The target was 6-carboxy-5,6,7,8-tetrahydropterin synthase from Macrococcus canis.

Target sequence: MSLDQIQNKTSAYYRQAIDIEVDFQFKTSNRIFFPGNHYKDLVDHSYSFTLTVTSNVDEYGLGIDFFEIRRLYNEHIAPTVNAPIINEVLPHINTTVENLCYFLWQSFDKVLPETVSIQSIVLSENDTHRAILKREYLNNGGLL

Starting minibinder: METQLEAFMRMFKVKTIEEAERLAERMFRKTKENPFAAKEPYEDYLQVLNAARAKRGLPPVEQ

Folding the sequences together gives this model.
Amino acid sequence: MSLDQIQNKTSAYYRQAIDIEVDFQFKTSNRIFFPGNHYKDLVDHSYSFTLTVTSNVDEYGLGIDFFEIRRLYNEHIAPTVNAPIINEVLPHINTTVENLCYFLWQSFDKVLPETVSIQSIVLSENDTHRAILKREYLNNGGLL
Amino acid sequence: METQLEAFMRMFKVKTIEEAERLAERMFRKTKENPFAAKEPYEDYLQVLNAARAKRGLPPVEQ
Repeated sequence: MSLDQIQNKTSAYYRQAIDIEVDFQFKTSNRIFFPGNHYKDLVDHSYSFTLTVTSNVDEYGLGIDFFEIRRLYNEHIAPTVNAPIINEVLPHINTTVENLCYFLWQSFDKVLPETVSIQSIVLSENDTHRAILKREYLNNGGLL
Repeated sequence: METQLEAFMRMFKVKTIEEAERLAERMFRKTKENPFAAKEPYEDYLQVLNAARAKRGLPPVEQ
């Protein structure tokens, strides 16, 4: 057994998990509802979010490809959140930043490979307001 | 001051009262059919739907 083979088999780097952040943006028009028949309309509004996932590193030191995460988003999620009016594609929910965090989480969970686990989504409505959904909140909420 | 129906038509980019009625009815039905749907959109779409129907001389839809 060569030194390279021994080092490869004993290296902790092949089995350590790592967190990966990927940033996304989408634009849509959004009616947000409040009690008493009040509403706020955001016309052609830009949202940004950060997806944090934990990826297991394989025997070659490779985690999930950033390009693959972005491809999955572009193919499966982007058409919905970039709808001209998001209320038409999500008519059953109040499309607050909080609820959009849950929607994004559920959407990624459906398409990401099982070797990747979602840790958080941070969705910014603007430069000063953002919602953060963390994995620990879902375990405590009983919806997983 | 913009009415709720006028705001709906502007935001959802519908041009006629008939189009507004059909869109509001579709969205109202989708929220009604889902037992976990938020009540605030349900109430808004119902009000818009009935405002559009009133403009066309039609009776309101019940919940």

All structures and binding effects here were computed rather than measured, so they may not hold in reality.

## Phe8 to Met

Phe8, in the binder's first helix, only grazed the target's Arg31. The Met variant was predicted to associate less readily than the starting design, which remained the reference. It had no reliable bound pose, and so faint an original contact did not explain the loss.

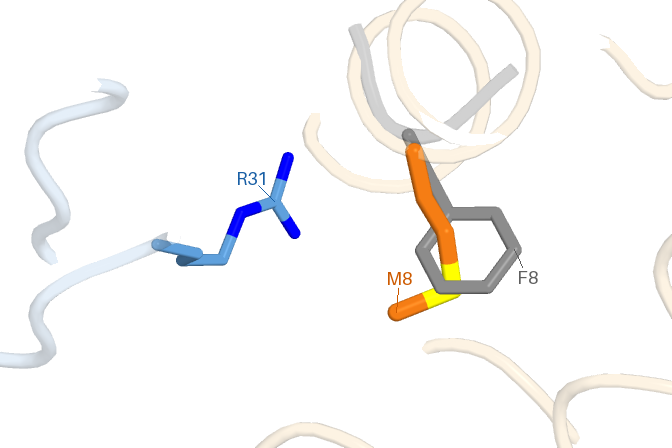
Phe8 to Met beside target Arg31, with the old side chain gray, the new one orange and target residues blue. Only one of the repeated predictions is pictured each time, with dashes for its possible hydrogen bonds; the text follows the consensus of the predictions, so the two can differ.

## Lys13 to Arg and Lys30 to Ile

The binder's loop residue Lys13 brushed target Asp44, while Lys30, in helix 2, rested against target Pro91. With both mutations introduced, binding was expected to weaken. The variant could not be placed confidently, and neither mutation could be blamed alone.

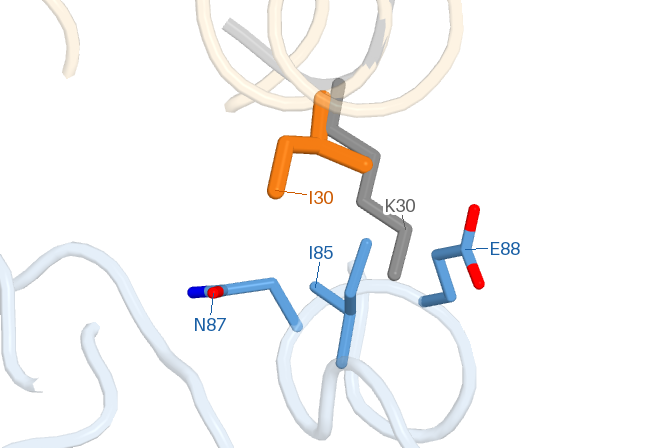
Lys30 to Ile with target Ile85, Asn87 and Glu88, the old binder overlaid on the new pose.

## Gln4 to Met

Gln4, early in helix 1, lightly touched target Tyr39. The predicted consequence of Met for complex formation was a loss. No dependable pose emerged to show why.

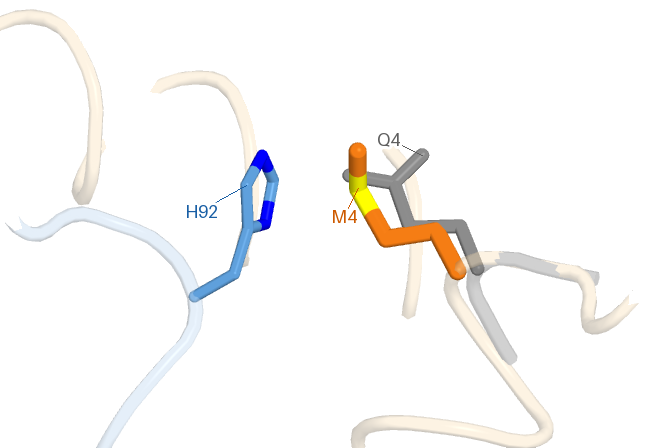
Gln4 to Met with target His92, the old binder overlaid on the new pose.

## Ala37 to Gly and Ala38 to Gln

Both alanines sat in the binder's loop before helix 3. Ala37 leaned on target His92, while Ala38 made a backbone-to-backbone hydrogen bond with it and contacted target Ile93. This variant was predicted to associate far more readily and became the reference.

Gln38 kept the old contacts and added hydrogen bonds to the target's Asn99 and Asn94 backbone, as suits a longer, polar side chain. Gly37 scarcely touched His92, but binder Thr31 now met that residue and hydrogen-bonded to the backbone of target Pro91. Either mutation could have contributed.

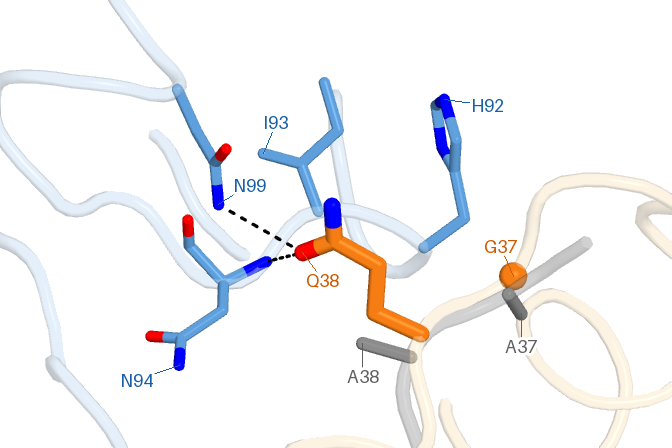
Ala37 to Gly and Ala38 to Gln with target His92, Ile93, Asn94 and Asn99.

## Gly37 to Ala

This mutation reverted Gly37, which skimmed target His92, while keeping Gln38. With Ala restored, binding was predicted to weaken. Ala37 pressed against His92 again, and binder Thr31 lost both new contacts. Glycine therefore mattered, perhaps because its small size or flexibility let the loop settle better.

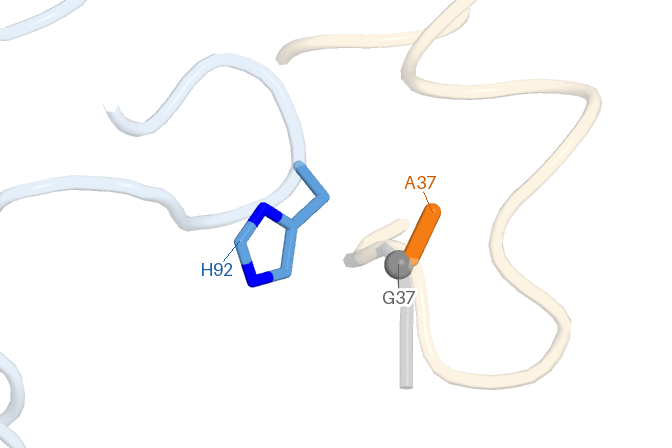
Gly37 to Ala beside target His92.

## Pro41 to Tyr

Binder Pro41, in helix 3, lay against target Phe33 and Asn94. Tyr brought a large predicted loss in complex formation. The pose was uncertain, but a bulky aromatic ring may not have fitted the space that compact proline occupied.

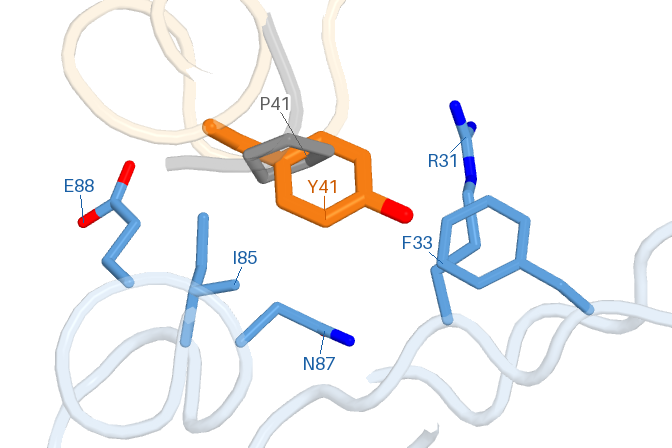
Pro41 to Tyr with target Arg31, Phe33, Ile85, Asn87 and Glu88, the old binder overlaid on the new pose.

## Phe8 to Arg and Met27 to Arg

Phe8 grazed target Arg31, and Met27, in helix 2, lay across target Asn87, Glu88 and Pro91. The variant was predicted to associate far less readily than the reference. It had no trustworthy pose; exchanging two hydrophobic side chains for charges may have disturbed the interface or the binder's fold.

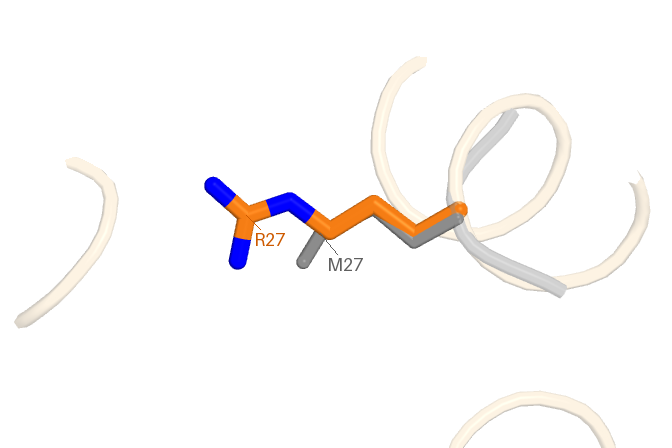
Met27 to Arg, the old binder overlaid on the new pose, with no target residue near enough to draw.

## Glu43 to Leu

Glu43, in helix 3, made only glancing contact with target Asn37. With Leu in its place, binding was expected to weaken sharply. The variant lacked a reliable pose, and the contacts offered no explanation.

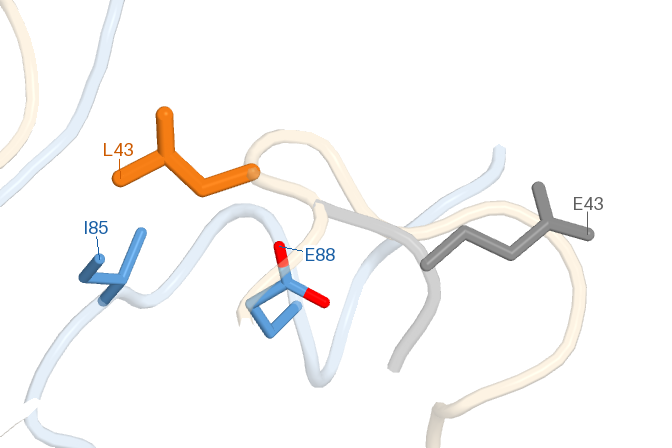
Glu43 to Leu with target Ile85 and Glu88, the old binder overlaid on the new pose.

## Arg10 to Lys

Arg10, in helix 1, just reached target Asp41. The computed consequence of Lys was a large loss in complex formation. With no convincing pose the cause stayed unclear, but keeping the positive charge was evidently not enough.

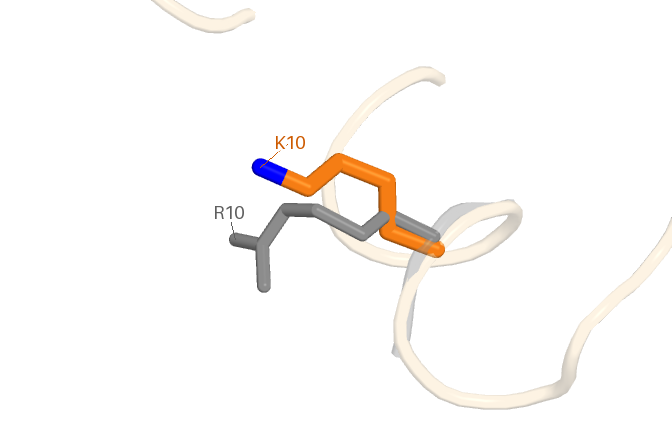
Arg10 to Lys, the old binder overlaid on the new pose, with no target residue near enough to draw.

## Met11 to Gln and Glu40 to Phe

Met11, in helix 1, rested on target Ser29, Asn30 and Asp41, and Glu40, in helix 3, on target Phe33. The variant was predicted to associate far less readily. Its placement was uncertain, and either the more polar residue at 11 or the bulkier one at 40 could have been responsible.

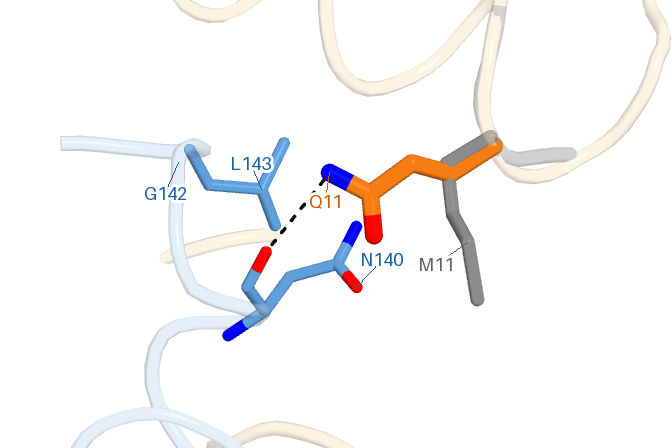
Met11 to Gln with target Asn140, Gly142 and Leu143, the old binder overlaid on the new pose.

## Asp44 to His

The binder's Asp44, in helix 3, formed a salt bridge with target Arg31 and touched target Phe33. With His introduced, binding was predicted to improve greatly, and this variant became the reference.

His44 hydrogen-bonded to Arg31 and packed against the target's Arg31, Phe33 and Tyr39. Binder Pro41 gained contact with target Ile93, while binder Ala7 lost contact with Tyr39. Histidine's ring probably suited this aromatic patch while retaining a polar link, outweighing the lost salt bridge.

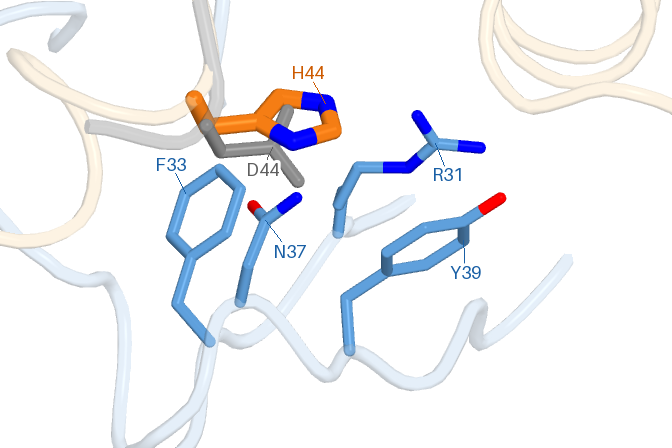
Asp44 to His with target Arg31, Phe33, Asn37 and Tyr39.

## Thr31 to Ala and Glu40 to Gln

Thr31, in helix 2, hydrogen-bonded to the target's Pro91 backbone and touched His92, while Glu40 lay on target Phe33. The pair made essentially no predicted difference to complex formation, so the reference stood. Ala31 only brushed its neighbors, whereas Gln40 kept the Phe33 contact, which apparently needed no negative charge.

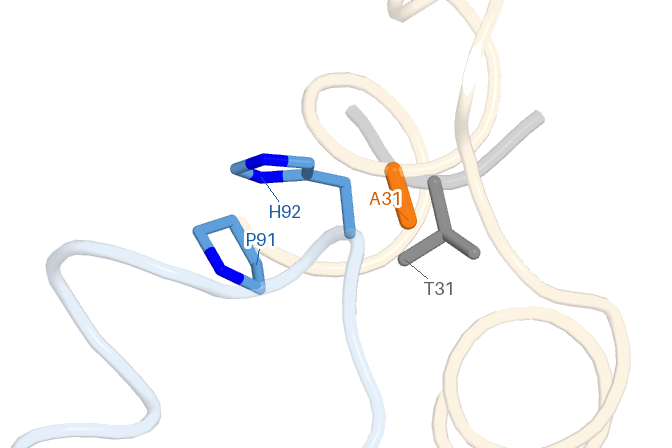
Thr31 to Ala in the double variant, with target Pro91 and His92.

## Thr31 to Ala

Here Thr31, with its links to target Pro91 and His92, was mutated alone. The variant was predicted to associate about as readily as the reference and was not kept. Ala31 lost the hydrogen bond and most of the packing, so these seemed dispensable, and Gly37's earlier benefit may have lain elsewhere.

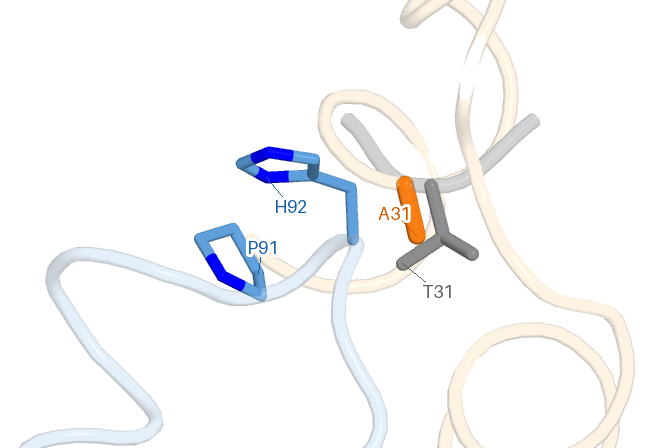
Thr31 to Ala beside target Pro91 and His92.

## Phe12 to Val and Thr31 to Asn

Phe12, in helix 1, contacted target Arg31, Ile85, Asn87 and Glu88, while Thr31 met target Pro91 and His92. With both replaced, binding was expected to weaken greatly. No reliable pose emerged. Losing the large ring was a plausible cause, though this variant could not separate the two mutations.

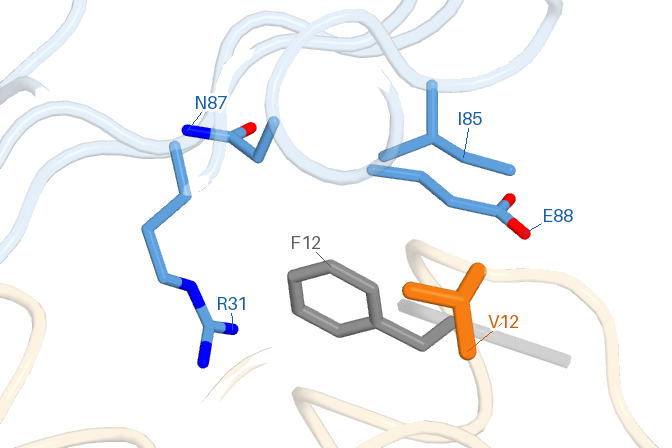
Phe12 to Val in the double variant, with target Arg31, Ile85, Asn87 and Glu88.

## Ala7 to Ile and Phe8 to Val

In helix 1, Ala7's backbone hydrogen-bonded to target Arg31, which Phe8 grazed. The predicted result for complex formation was a large loss. The pose was unresolved, but Ile and Val both branch near the backbone and together may have destabilized the helix.

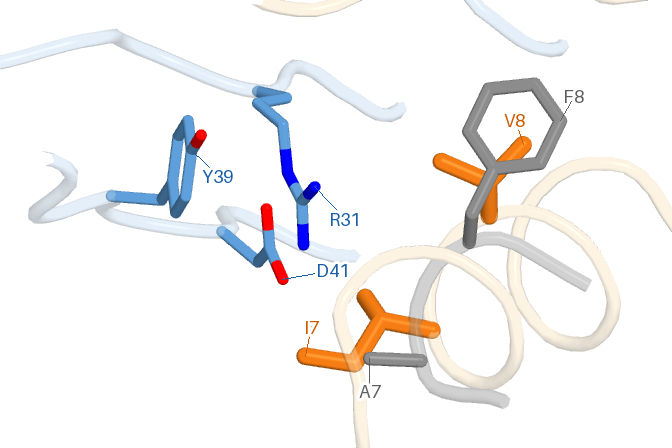
Ala7 to Ile and Phe8 to Val with target Arg31, Tyr39 and Asp41.

## His44 to Tyr

His44 hydrogen-bonded to target Arg31 and nestled against it, Phe33 and Tyr39. The Tyr variant was predicted to associate far less readily than the reference.

Tyr44 kept the Arg31 and Phe33 interactions but missed Tyr39. Binder Phe12 lost contact with Arg31, binder Tyr45 lost Phe33, and binder Arg10 came close to the like-charged Arg31. The larger ring probably disrupted the surrounding fit.

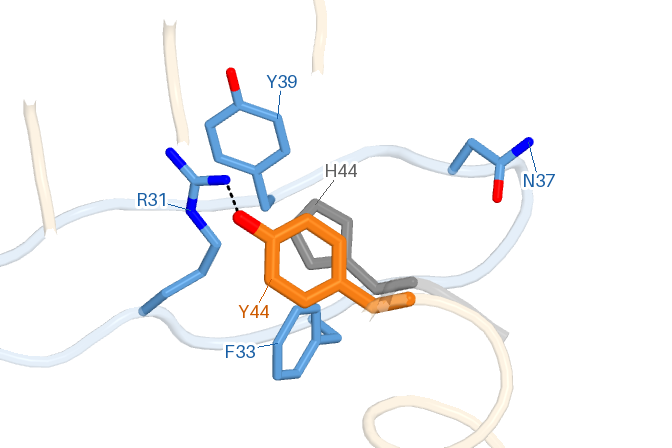
His44 to Tyr with target Arg31, Phe33, Asn37 and Tyr39.

## Phe12 to Val

Phe12, spanning target Arg31, Ile85, Asn87 and Glu88, was now mutated alone. With Val introduced, binding was predicted to weaken greatly.

Val12 reached only Ile85. Contacts shifted elsewhere too: among the losses, binder Met11 left target Ser29 and binder Met27 left target Pro91. Gains, including a salt bridge from binder Lys13 to target Asp44, did not compensate. Valine seemed too small to cover this patch.

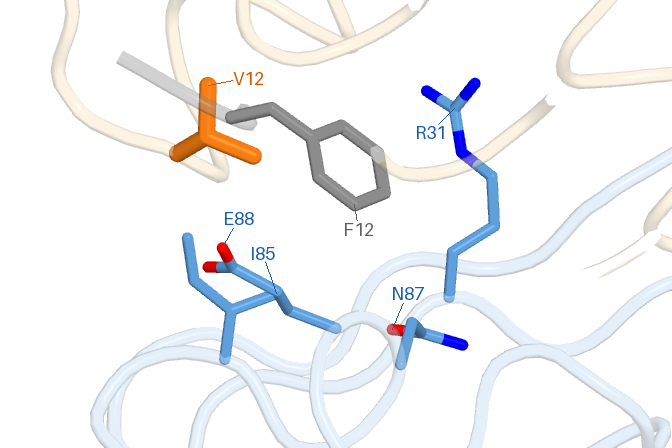
Phe12 to Val with target Arg31, Ile85, Asn87 and Glu88.

## Phe36 to Trp

The binder's loop residue Phe36 skimmed target His92. Trp made no appreciable difference to predicted complex formation and was not kept. It also hardly touched His92, suggesting a peripheral position. A new hydrogen bond from binder Gln4 to the target's Asn37 backbone brought no evident benefit.

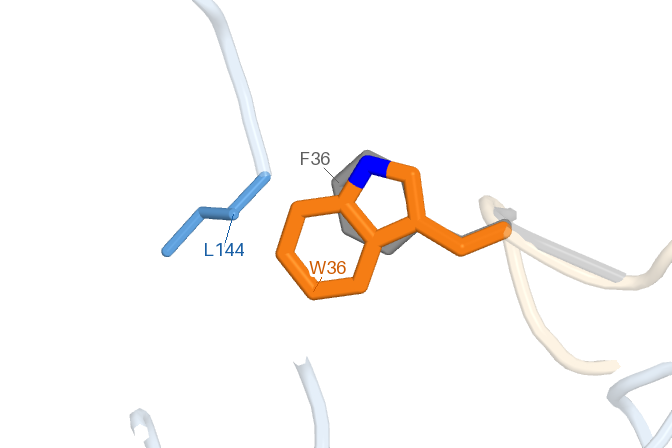
Phe36 to Trp with target Leu144.

## Gln4 to Met and Thr31 to Ala

Gln4 brushed target Asn37 and Tyr39, while Thr31 engaged target Pro91 and His92. The variant was predicted to associate about as readily as the reference, which stayed in place.

Both new residues made only faint contacts, and binder Met11 lost contact with target Arg31. Met4 had been unfavorable in the starting design, so its effect apparently depended on the rest of the binder.

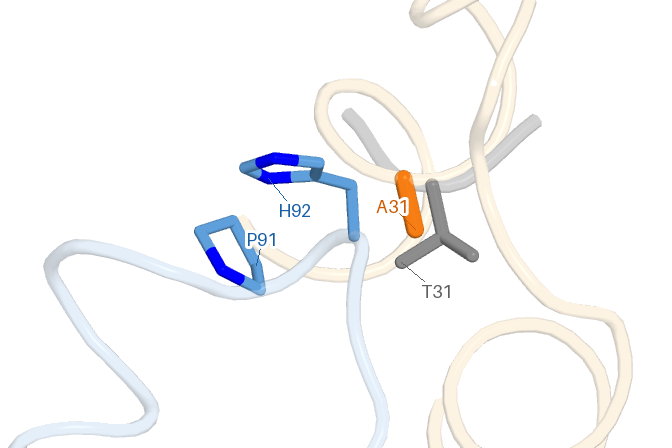
Thr31 to Ala with target Pro91 and His92.

## What the target wants from a binder

The best design carried Ala37 to Gly, Ala38 to Gln and Asp44 to His. It was predicted to bind far better than the start, with a confidently modelled interface.

Final sequence: METQLEAFMRMFKVKTIEEAERLAERMFRKTKENPFGQKEPYEHYLQVLNAARAKRGLPPVEQ

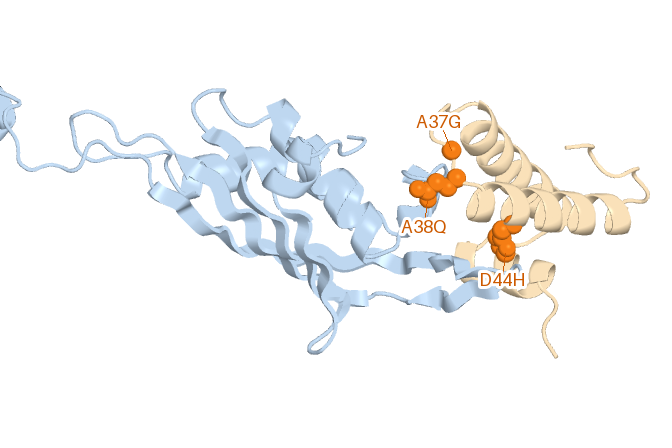
The final complex, with the target pale blue, the binder pale orange and side chains that differ from the start as orange spheres.

The predictions favored histidine at binder position 44, where a compact ring could hydrogen-bond to target Arg31 while meeting Phe33 and Tyr39. Position 12 did best with phenylalanine, large enough to span target Arg31, Ile85, Asn87 and Glu88. Along the target's His92 loop, the favored pairing was glycine at 37 and hydrogen-bonding glutamine at 38, although glutamine's share was not established separately. Binder Met11 and Met27 supplied further packing, but were only changed alongside other residues.

Alanine at 31, tryptophan at 36 and glutamine at 40 were tolerated. The predictions argued against shrinking Phe12 to valine, placing bulky tyrosine at 41 or 44, or restoring alanine at 37. They also discouraged treating light contacts as free to change: single mutations of binder Phe8, Arg10 and Glu43 all reduced predicted binding, although those residues scarcely reached the target.